# Building a Binder Surface for an Inovirus Gp2 Family Protein

The target is an Inovirus Gp2 family protein from Gammaproteobacteria.

Target sequence: MDLPINAKEARPVYLEMLTAIKQQIDAIQTHSPRVLLFRLDVRLDRYTDDNKPISRFIHKLTKWITKTYGGPVGYLWAREQDTAPAQHYHLIIMVNGKKVRYPSRIIDKADQIATGWEWPITGKAENCYYDIRPGDTEAYRAAFRRASYLAKVRTKGGKGKTANNYGRSNIKPKSA

Starting binder: QSLAEDIEKSLSKLFGGDSEFIELVKSYILATEKKVSGMSEDEANDELAEQFLDISELHAKYKQ

In silico complex, binder last:
Amino acid sequence: MDLPINAKEARPVYLEMLTAIKQQIDAIQTHSPRVLLFRLDVRLDRYTDDNKPISRFIHKLTKWITKTYGGPVGYLWAREQDTAPAQHYHLIIMVNGKKVRYPSRIIDKADQIATGWEWPITGKAENCYYDIRPGDTEAYRAAFRRASYLAKVRTKGGKGKTANNYGRSNIKPKSA
Amino acid sequence: QSLAEDIEKSLSKLFGGDSEFIELVKSYILATEKKVSGMSEDEANDELAEQFLDISELHAKYKQ
């Protein structure tokens, strides 16, 4: 059994992703103390060398969320490294938990964006989501453990051609 | 040892470099590697995520 962080070439990216997840949850909580965190999986029907499709997808989705519910909107995505002809992205999305109580409408919008895309993108939502209330350490840790699986996905399968296939939001903490 | 070096670089970027704190973190991580060696992949991931958060909290207290 291989531990998720025992591969030497994968370890710096693993810790980088955990750091990014924590920084973004913490930064978002300075803007909206209650955070709803949920997972979204996105699948293309083909392989591409770059990550432009997921970048355009997340840009459209986050703009819509901000317009509809307010911001800031946090995210991370990890590209799954496997031998399949289609590429998969695992995402976490973090939104203002006072404005969004359940992810279903955002998931519906993600499906609409995916369906109207130049090439087919299939979004697949997970049924679980995490309501991180201010000061709720147990909820925070549960959400972080779930989100940390993105770092495991990135290292799964060992030898990726590109060790840097993940992306993230860059929300800054609110001063004061 | 090389795991500890990689983690040290990442933690120094996040928390700043204090040699005493970095040595504490390295010993903590090495103990965690031993602890997780018999776990399933999912169990090990959860343990490492918890350790990462524990180290982050320790660092915050250390700087006070």

Every structure and every binding outcome described here is a computer prediction; none of it has been measured in an assay.

## Both ends of helix 3, and the turn before it

The first variant is E41K/A49F, with both mutations on the binder's helix 3. Glu41 rests against the target's Pro4 and Lys152. Ala49, further along, sits against the target's Phe144 and Arg145. When E41K/A49F is modeled, the complex with the target is strongly destabilized, and the starting design remains the working design. The new contacts can't be read, because the model no longer places the binder with confidence. One likely factor is charge: Lys41 would put a positive group near the target's own Lys152.

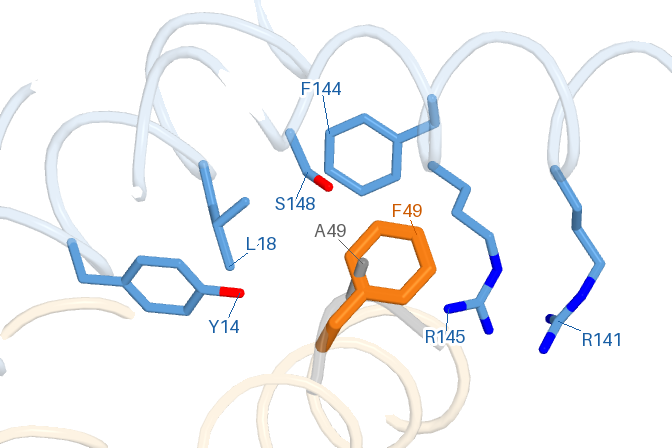
Close-up of A49F, with the old side chain in gray, the new one in orange and the target's Tyr14, Leu18, Arg141, Phe144, Arg145 and Ser148 in blue. The close-ups each come from a single predicted structure, whose polar contacts are dashed; only those that persist from model to model count as bonds in the text.

S37P/E50H comes next. Ser37, at helix 2, has only slight contact with the target's Met1. Glu50, on helix 3, forms salt bridges with the target's Arg141 and Arg145. The S37P/E50H form of the binder is predicted to grip the target far less tightly, so it is set aside. Its docked position is too uncertain to interpret. Histidine is at best weakly positive, so it probably can't replace a full negative charge facing two arginines, though S37P may share the blame.

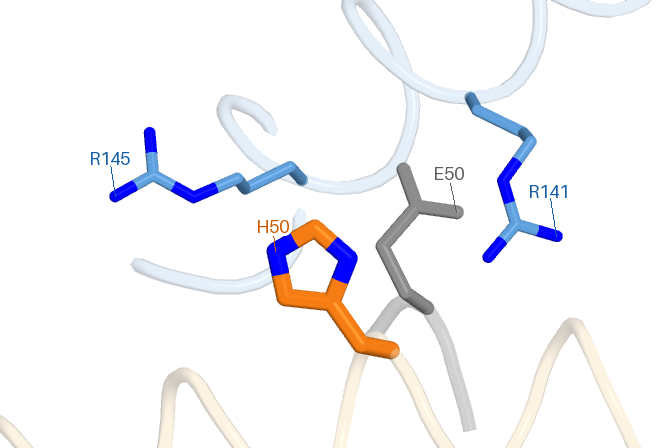
Close-up of E50H beside the target's Arg141 and Arg145.

## The middle of helix 3

A49W/F52H changes two neighbors on the same helix. Ala49 still sits against the target's Phe144 and Arg145, while Phe52 nestles among Leu18, Thr19, Lys22 and Phe144 of the target. The interaction made by this variant is predicted to lose a great deal of strength against the working design, which stays in place. No dependable placement comes out of the model. Tryptophan is far bulkier than alanine and histidine more polar than phenylalanine; either change could plausibly hurt here.

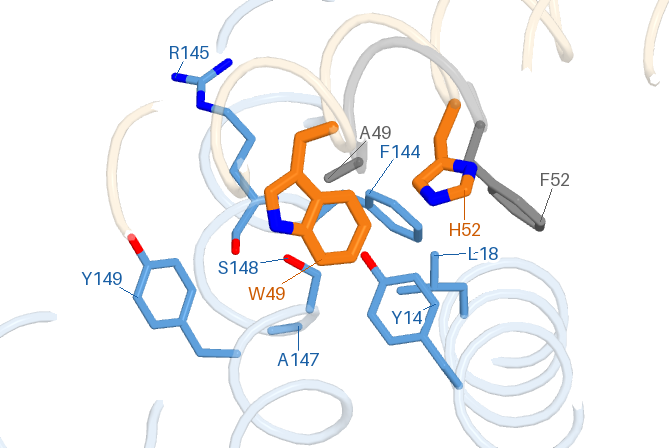
Close-up of A49W and F52H, laid onto the earlier design's pose, with the target's Tyr14, Leu18, Phe144, Arg145, Ala147, Ser148 and Tyr149.

E50D/F52H keeps the histidine but pairs it with a gentler mutation. Glu50 holds its salt bridges to the target's Arg141 and Arg145, and Phe52 its largely greasy surroundings. Swapping in E50D/F52H is predicted to leave a much weaker binder of the target, and it is not carried forward. Again the pose is unreliable. Aspartate preserves the charge but is shorter, so its reach may suffer; the polar histidine is an equally reasonable suspect.

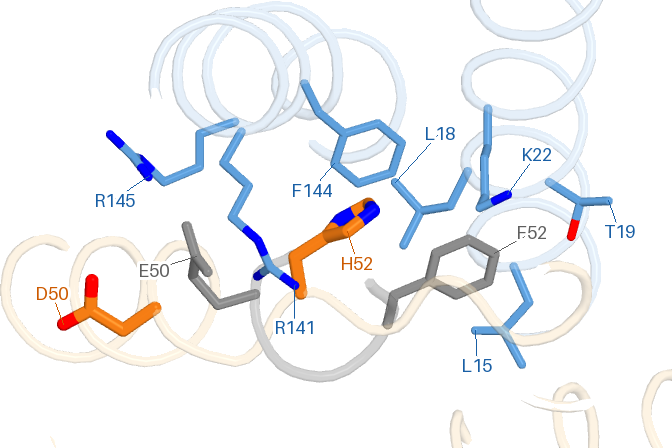
Close-up of F52H and E50D, laid onto the earlier design's pose, with the target's Leu15, Leu18, Thr19, Lys22, Arg141, Phe144 and Arg145.

## The loop and the first turns of helix 3

S40F/D46S joins a loop position to a helix 3 position. Ser40 has no lasting contact with the target. Asp46 lies against the target's Arg145 and hydrogen-bonds to its Tyr149. Predicted engagement of the target by this variant wanes sharply, and the working design is kept. The model gives no trustworthy view of the new side chains. Serine lacks the negative charge that aspartate offers next to an arginine, which may be part of the loss.

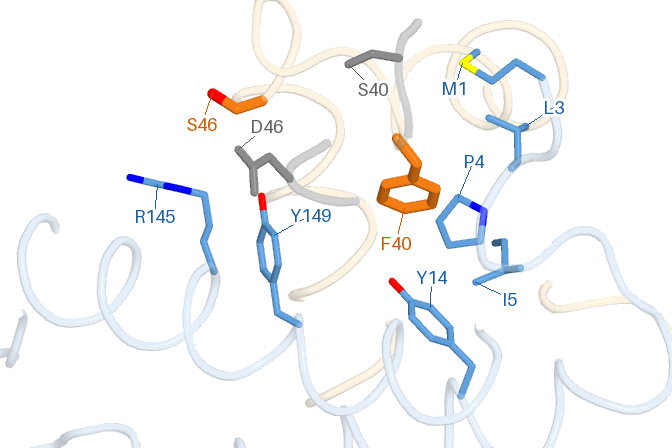
Close-up of D46S and S40F, laid onto the earlier design's pose, with the target's Met1, Leu3, Pro4, Ile5, Tyr14, Arg145 and Tyr149.

M39Y/E41L stays in the same region. Met39, in the loop, has no steady partner on the target; Glu41 touches Pro4 and Lys152. When M39Y/E41L is modeled, the complex is destabilized, by a plainer margin than in the variants so far, and it is dropped. Neither new side chain finds a lasting contact. Elsewhere, the binder's Leu3 and Glu33 now meet the target's Leu3, and the binder's Leu11 meets Leu15, while Leu53 loses Tyr140. These mixed changes don't clearly explain the result.

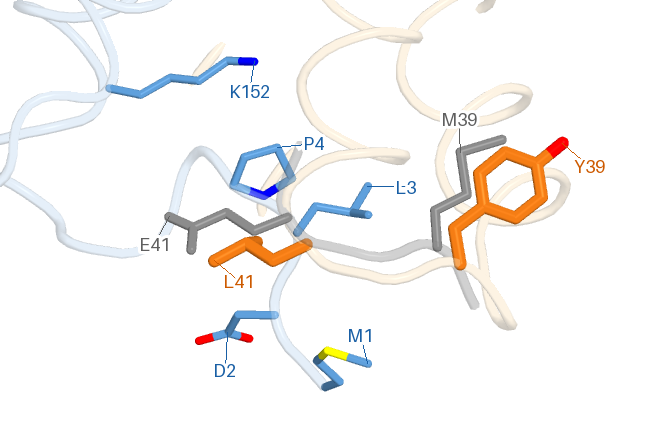
Close-up of E41L and M39Y with the target's Met1, Asp2, Leu3, Pro4 and Lys152.

D46Q/F52G returns to two contact residues: Asp46, beside the target's Arg145 and Tyr149, and Phe52, among Leu18, Thr19, Lys22 and Phe144. The D46Q/F52G form is predicted to grip the target much less tightly, leaving the working design unchanged. The binding position can't be pinned down. Glycine has no side chain to fill the space phenylalanine occupied, and glutamine has no charge, so both mutations plausibly cost something.

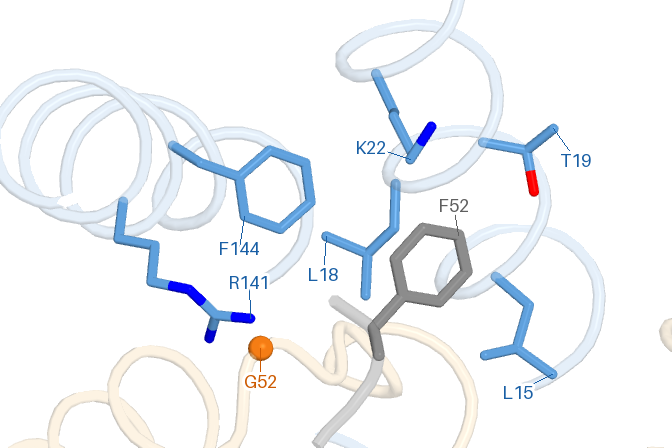
Close-up of F52G, laid onto the earlier design's pose, with the target's Leu15, Leu18, Thr19, Lys22, Arg141 and Phe144.

## Leu48, Leu53 and the polar pair beside them

L48K/L53I alters two leucines on helix 3. Leu48 only grazes the target's Pro4 and Tyr14, but Leu53 is well buried against Lys22, Tyr140, Arg141 and Phe144. The interaction made by this variant is predicted to lose much of its strength against the working design, which survives. The new arrangement is unresolved. Lysine adds positive charge to a binder facing a target surface rich in arginine and lysine, a likely handicap; the effect of isoleucine can't be separated from it.

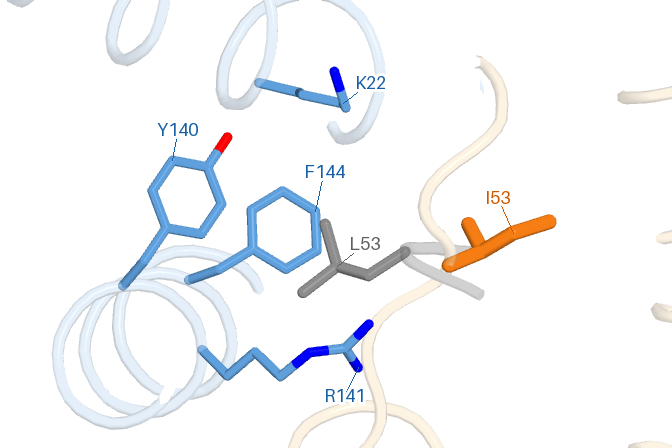
Close-up of L53I, laid onto the earlier design's pose, with the target's Lys22, Tyr140, Arg141 and Phe144.

L48S/L53E changes the same two leucines, with the same original contacts, to polar residues. Swapping these in is predicted to leave a much weaker binder, and neither mutation is kept. The pose is again too doubtful to list contacts. Glutamate might have been expected to suit the nearby Arg141, but the loss of greasy surface probably outweighs that.

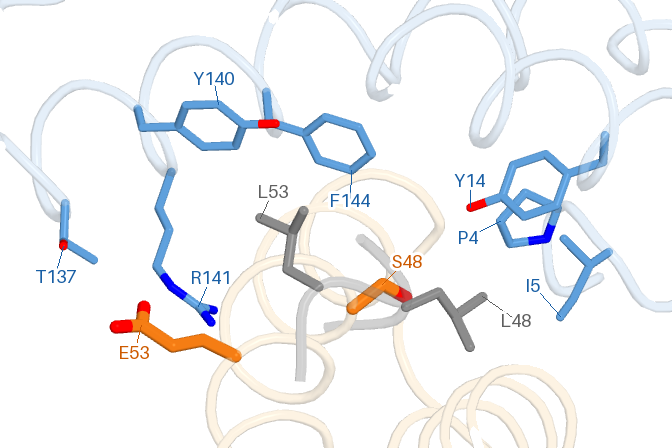
Close-up of L53E and L48S, laid onto the earlier design's pose, with the target's Pro4, Ile5, Tyr14, Thr137, Tyr140, Arg141 and Phe144.

N45D/D46S moves one turn back. Asn45 hydrogen-bonds to the target's Ser148 and lies against Tyr149 and Lys152; Asp46 meets Arg145 and Tyr149. Predicted engagement of the target wanes, clearly though less drastically than in most variants above, and the working design stays. With no firm pose, the contacts offer no explanation. The pair in effect moves the negative charge over by one residue, which may point it away from its partners.

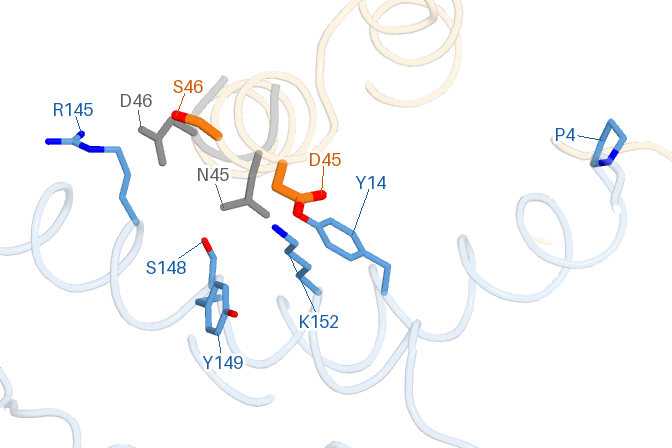
Close-up of N45D and D46S with the target's Pro4, Tyr14, Arg145, Ser148, Tyr149 and Lys152.

## Helix 1 joins helix 3

D6L/E41A links the two helices. Asp6, on helix 1, lightly brushes the target's Arg11, Pro12 and Leu15, and Glu41 still touches Pro4 and Lys152. When D6L/E41A is modeled, the complex is strongly stabilized. Both mutations are carried forward in a new working design. Leu6 now lies against the target's Pro12, Ala41 makes no steady contact, and the whole binder shifts on the surface. A greasy side chain probably suits Pro12 better than a charged one, but the two mutations' shares can't be separated.

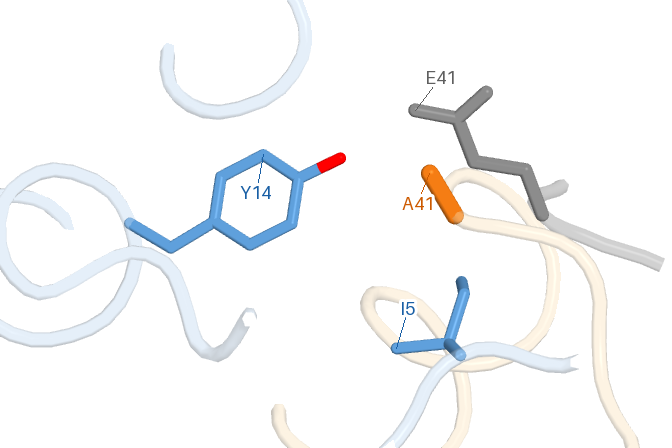
Close-up of E41A, with the old binder laid onto the new pose, beside the target's Ile5 and Tyr14.

S40M/N45S is built on that design. Ser40 still has no steady partner, and in the shifted pose Asn45 sits against the target's Tyr14 and Lys152. The S40M/N45S form is predicted to grip the target far less tightly, so the working design holds. The model can't settle on a placement. Serine is smaller than asparagine and may leave Tyr14 poorly covered, although S40M could also contribute.

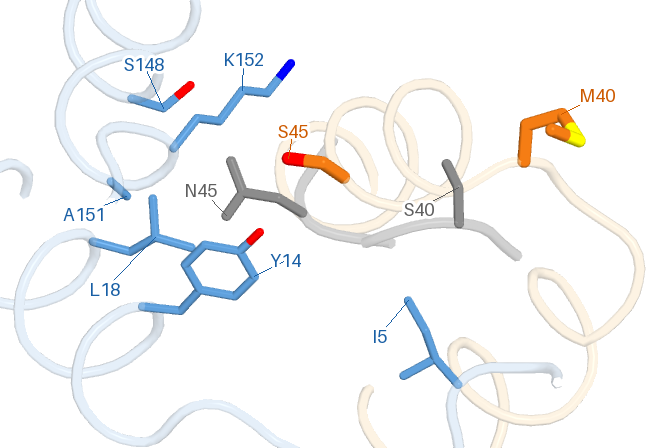
Close-up of N45S and S40M, laid onto the earlier design's pose, with the target's Ile5, Tyr14, Leu18, Ser148, Ala151 and Lys152.

L3V/L14F changes both ends of helix 1's contact face. Leu3 grazes the target's Leu15, and Leu14 lies against Thr19 and Lys22. The interaction made by this variant is predicted to lose much strength against the working design, and it is rejected. Here the contacts are visible: Val3 meets Ala7 and Lys8, Phe14 keeps only Thr19, and the pose shifts. Asp42 gains a salt bridge to Lys152 and a contact with Tyr149, and Asn45 a hydrogen bond to Ser148. In exchange, Asn45 loses Tyr14, Asp46 its salt bridge to Lys152, and Leu53 loses Tyr140. With gains and losses on both sides, the contacts alone don't account for so large a drop.

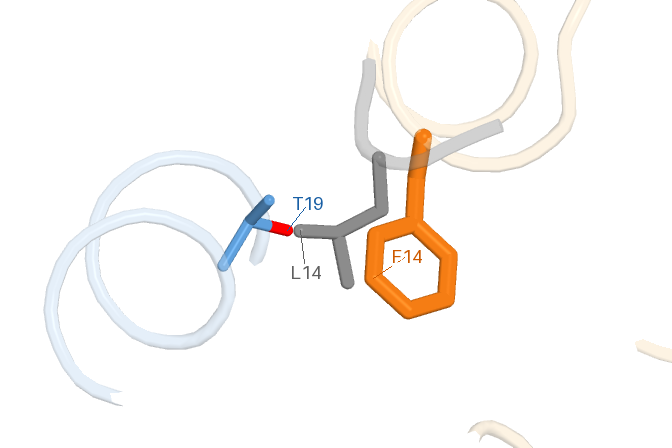
Close-up of L14F, with the old binder laid onto the new pose, beside the target's Thr19.

## Back along helix 3

A41K/L53Q starts from Ala41, which has no steady contact, and Leu53, which is set against the target's Tyr140, Arg141 and Phe144. Swapping in both is predicted to leave a much weaker binder, and the working design is retained. No clear pose emerges. Glutamine is more polar than leucine and probably a poorer match for the rings of Tyr140 and Phe144, while Lys41 again brings positive charge toward a basic surface.

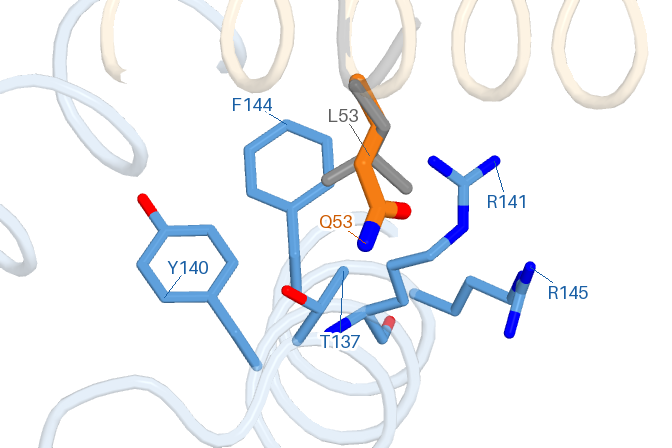
Close-up of L53Q, laid onto the earlier design's pose, with the target's Thr137, Tyr140, Arg141, Phe144 and Arg145.

M39L/F52M involves a loop residue without a steady partner, Met39, and Phe52, now resting against the target's Leu15, Leu18 and Phe144. Predicted engagement of the target intensifies, a plain gain, and both mutations enter the working design. Leu39 still has no steady contact. Met52 meets Leu18, Thr19 and Lys22, trading away Leu15 and Phe144. Methionine is greasy yet flexible, which may help it fit here, but M39L could also contribute.

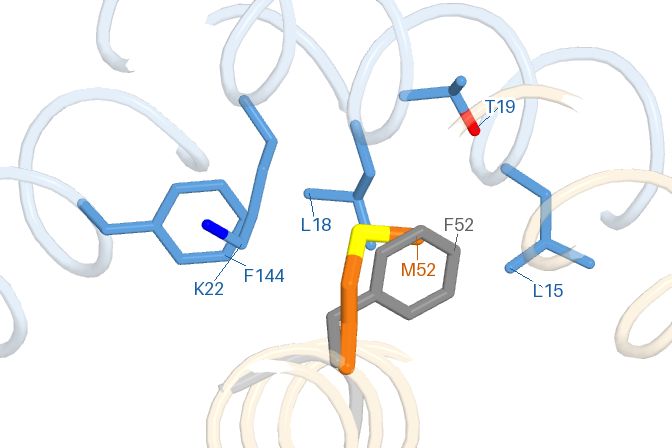
Close-up of F52M with the target's Leu15, Leu18, Thr19, Lys22 and Phe144.

L48K/M52I follows. In the current pose Leu48 lies against the target's Tyr14 and Leu15, and Met52 against Leu18, Thr19 and Lys22. When L48K/M52I is modeled, the complex is strongly destabilized, and the working design stands. The model loses confidence in the pose. Lys48 would put a charge where leucine made greasy contact, a plausible cause, though isoleucine's stiffer, branched shape may matter too.

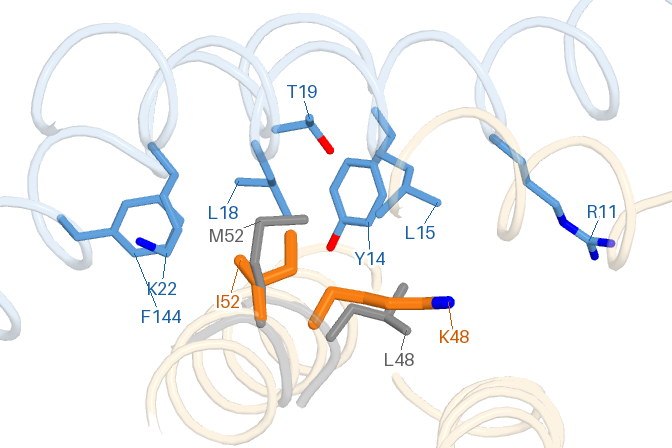
Close-up of M52I and L48K with the target's Arg11, Tyr14, Leu15, Leu18, Thr19, Lys22 and Phe144.

I7M/N45L pairs Ile7, which lightly touches the target's Leu15 from helix 1, with Asn45, which lies against Tyr14 and hydrogen-bonds to it through its backbone. The I7M/N45L form is predicted to grip the target about as tightly as before, so the working design is not replaced. Met7 settles on Leu15, and Leu45 spreads over Tyr14, Leu18, Ala151 and Lys152. Val36 and Leu39 gain backbone hydrogen bonds to Arg11, and Val36 also packs against it, but Asp46 loses its salt bridge to Lys152. The gains and that loss may roughly cancel.

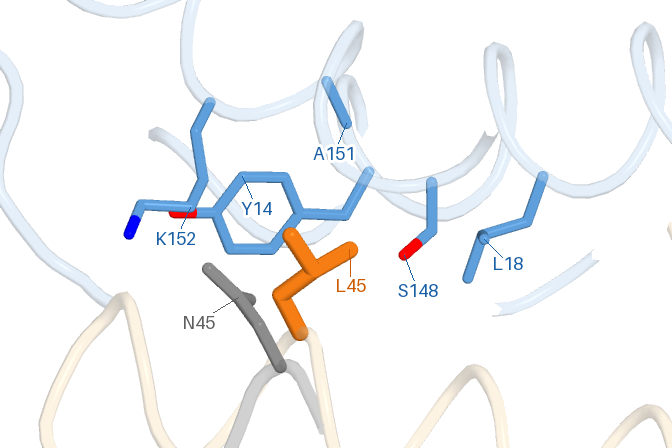
Close-up of N45L with the target's Tyr14, Leu18, Ser148, Ala151 and Lys152.

## The whole interface

No further variants follow. The best design is the starting binder with D6L, E41A, M39L and F52M, and it is predicted to bind far better than the start.

Best design: QSLAELIEKSLSKLFGGDSEFIELVKSYILATEKKVSGLSADEANDELAEQMLDISELHAKYKQ

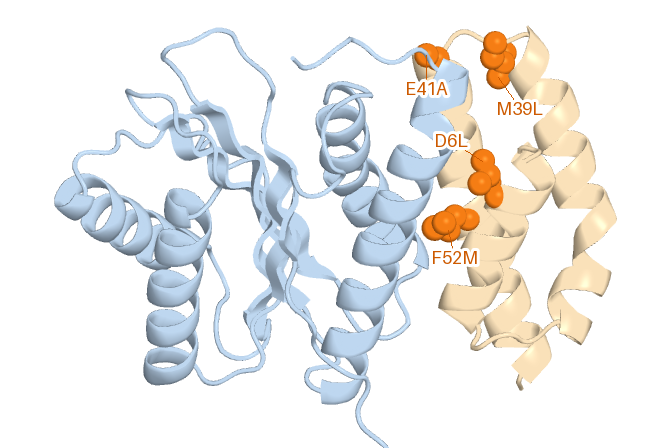
The whole final complex, with the target in pale blue, the binder in pale orange and the side chains that differ from the start as orange spheres.

## What this target wants from a binder

The predictions favor a helix 3 with a greasy stripe flanked by negative charge. In the stripe, Leu48 covers the target's Tyr14 and Leu15, Met52 covers Leu18, Thr19 and Lys22, and Leu53 covers Tyr140, Arg141 and Phe144. Position 52 does well with methionine, while histidine, glycine and isoleucine appear only in losing pairs. Position 53 favors leucine over isoleucine, glutamate or glutamine. Position 49 seems to want something small, since phenylalanine and tryptophan both appear in losing variants.

The acids answer a basic surface. Glu50, Asp54 and Glu57 form salt bridges with Arg141, Glu50 also reaches Arg145, and Asp42 and Asp46 pair with Lys152. Changes at 46 and 50 always accompany losses, even the shortening of Glu50 to aspartate; 42, 54 and 57 are never varied, so their value is inferred from contacts alone. Position 45 is more forgiving, with asparagine and leucine predicted to perform alike.

Helix 1 adds greasy contacts through Leu3, Leu6 and Leu14. At position 41, alanine sits in a much improved pair even though it touches nothing steadily, so that acid appears dispensable.

What to avoid is added positive charge at 41 or 48, polar residues in the greasy stripe and bulk at 49. Since every variant carries two mutations, these remain leanings rather than proof for any single residue.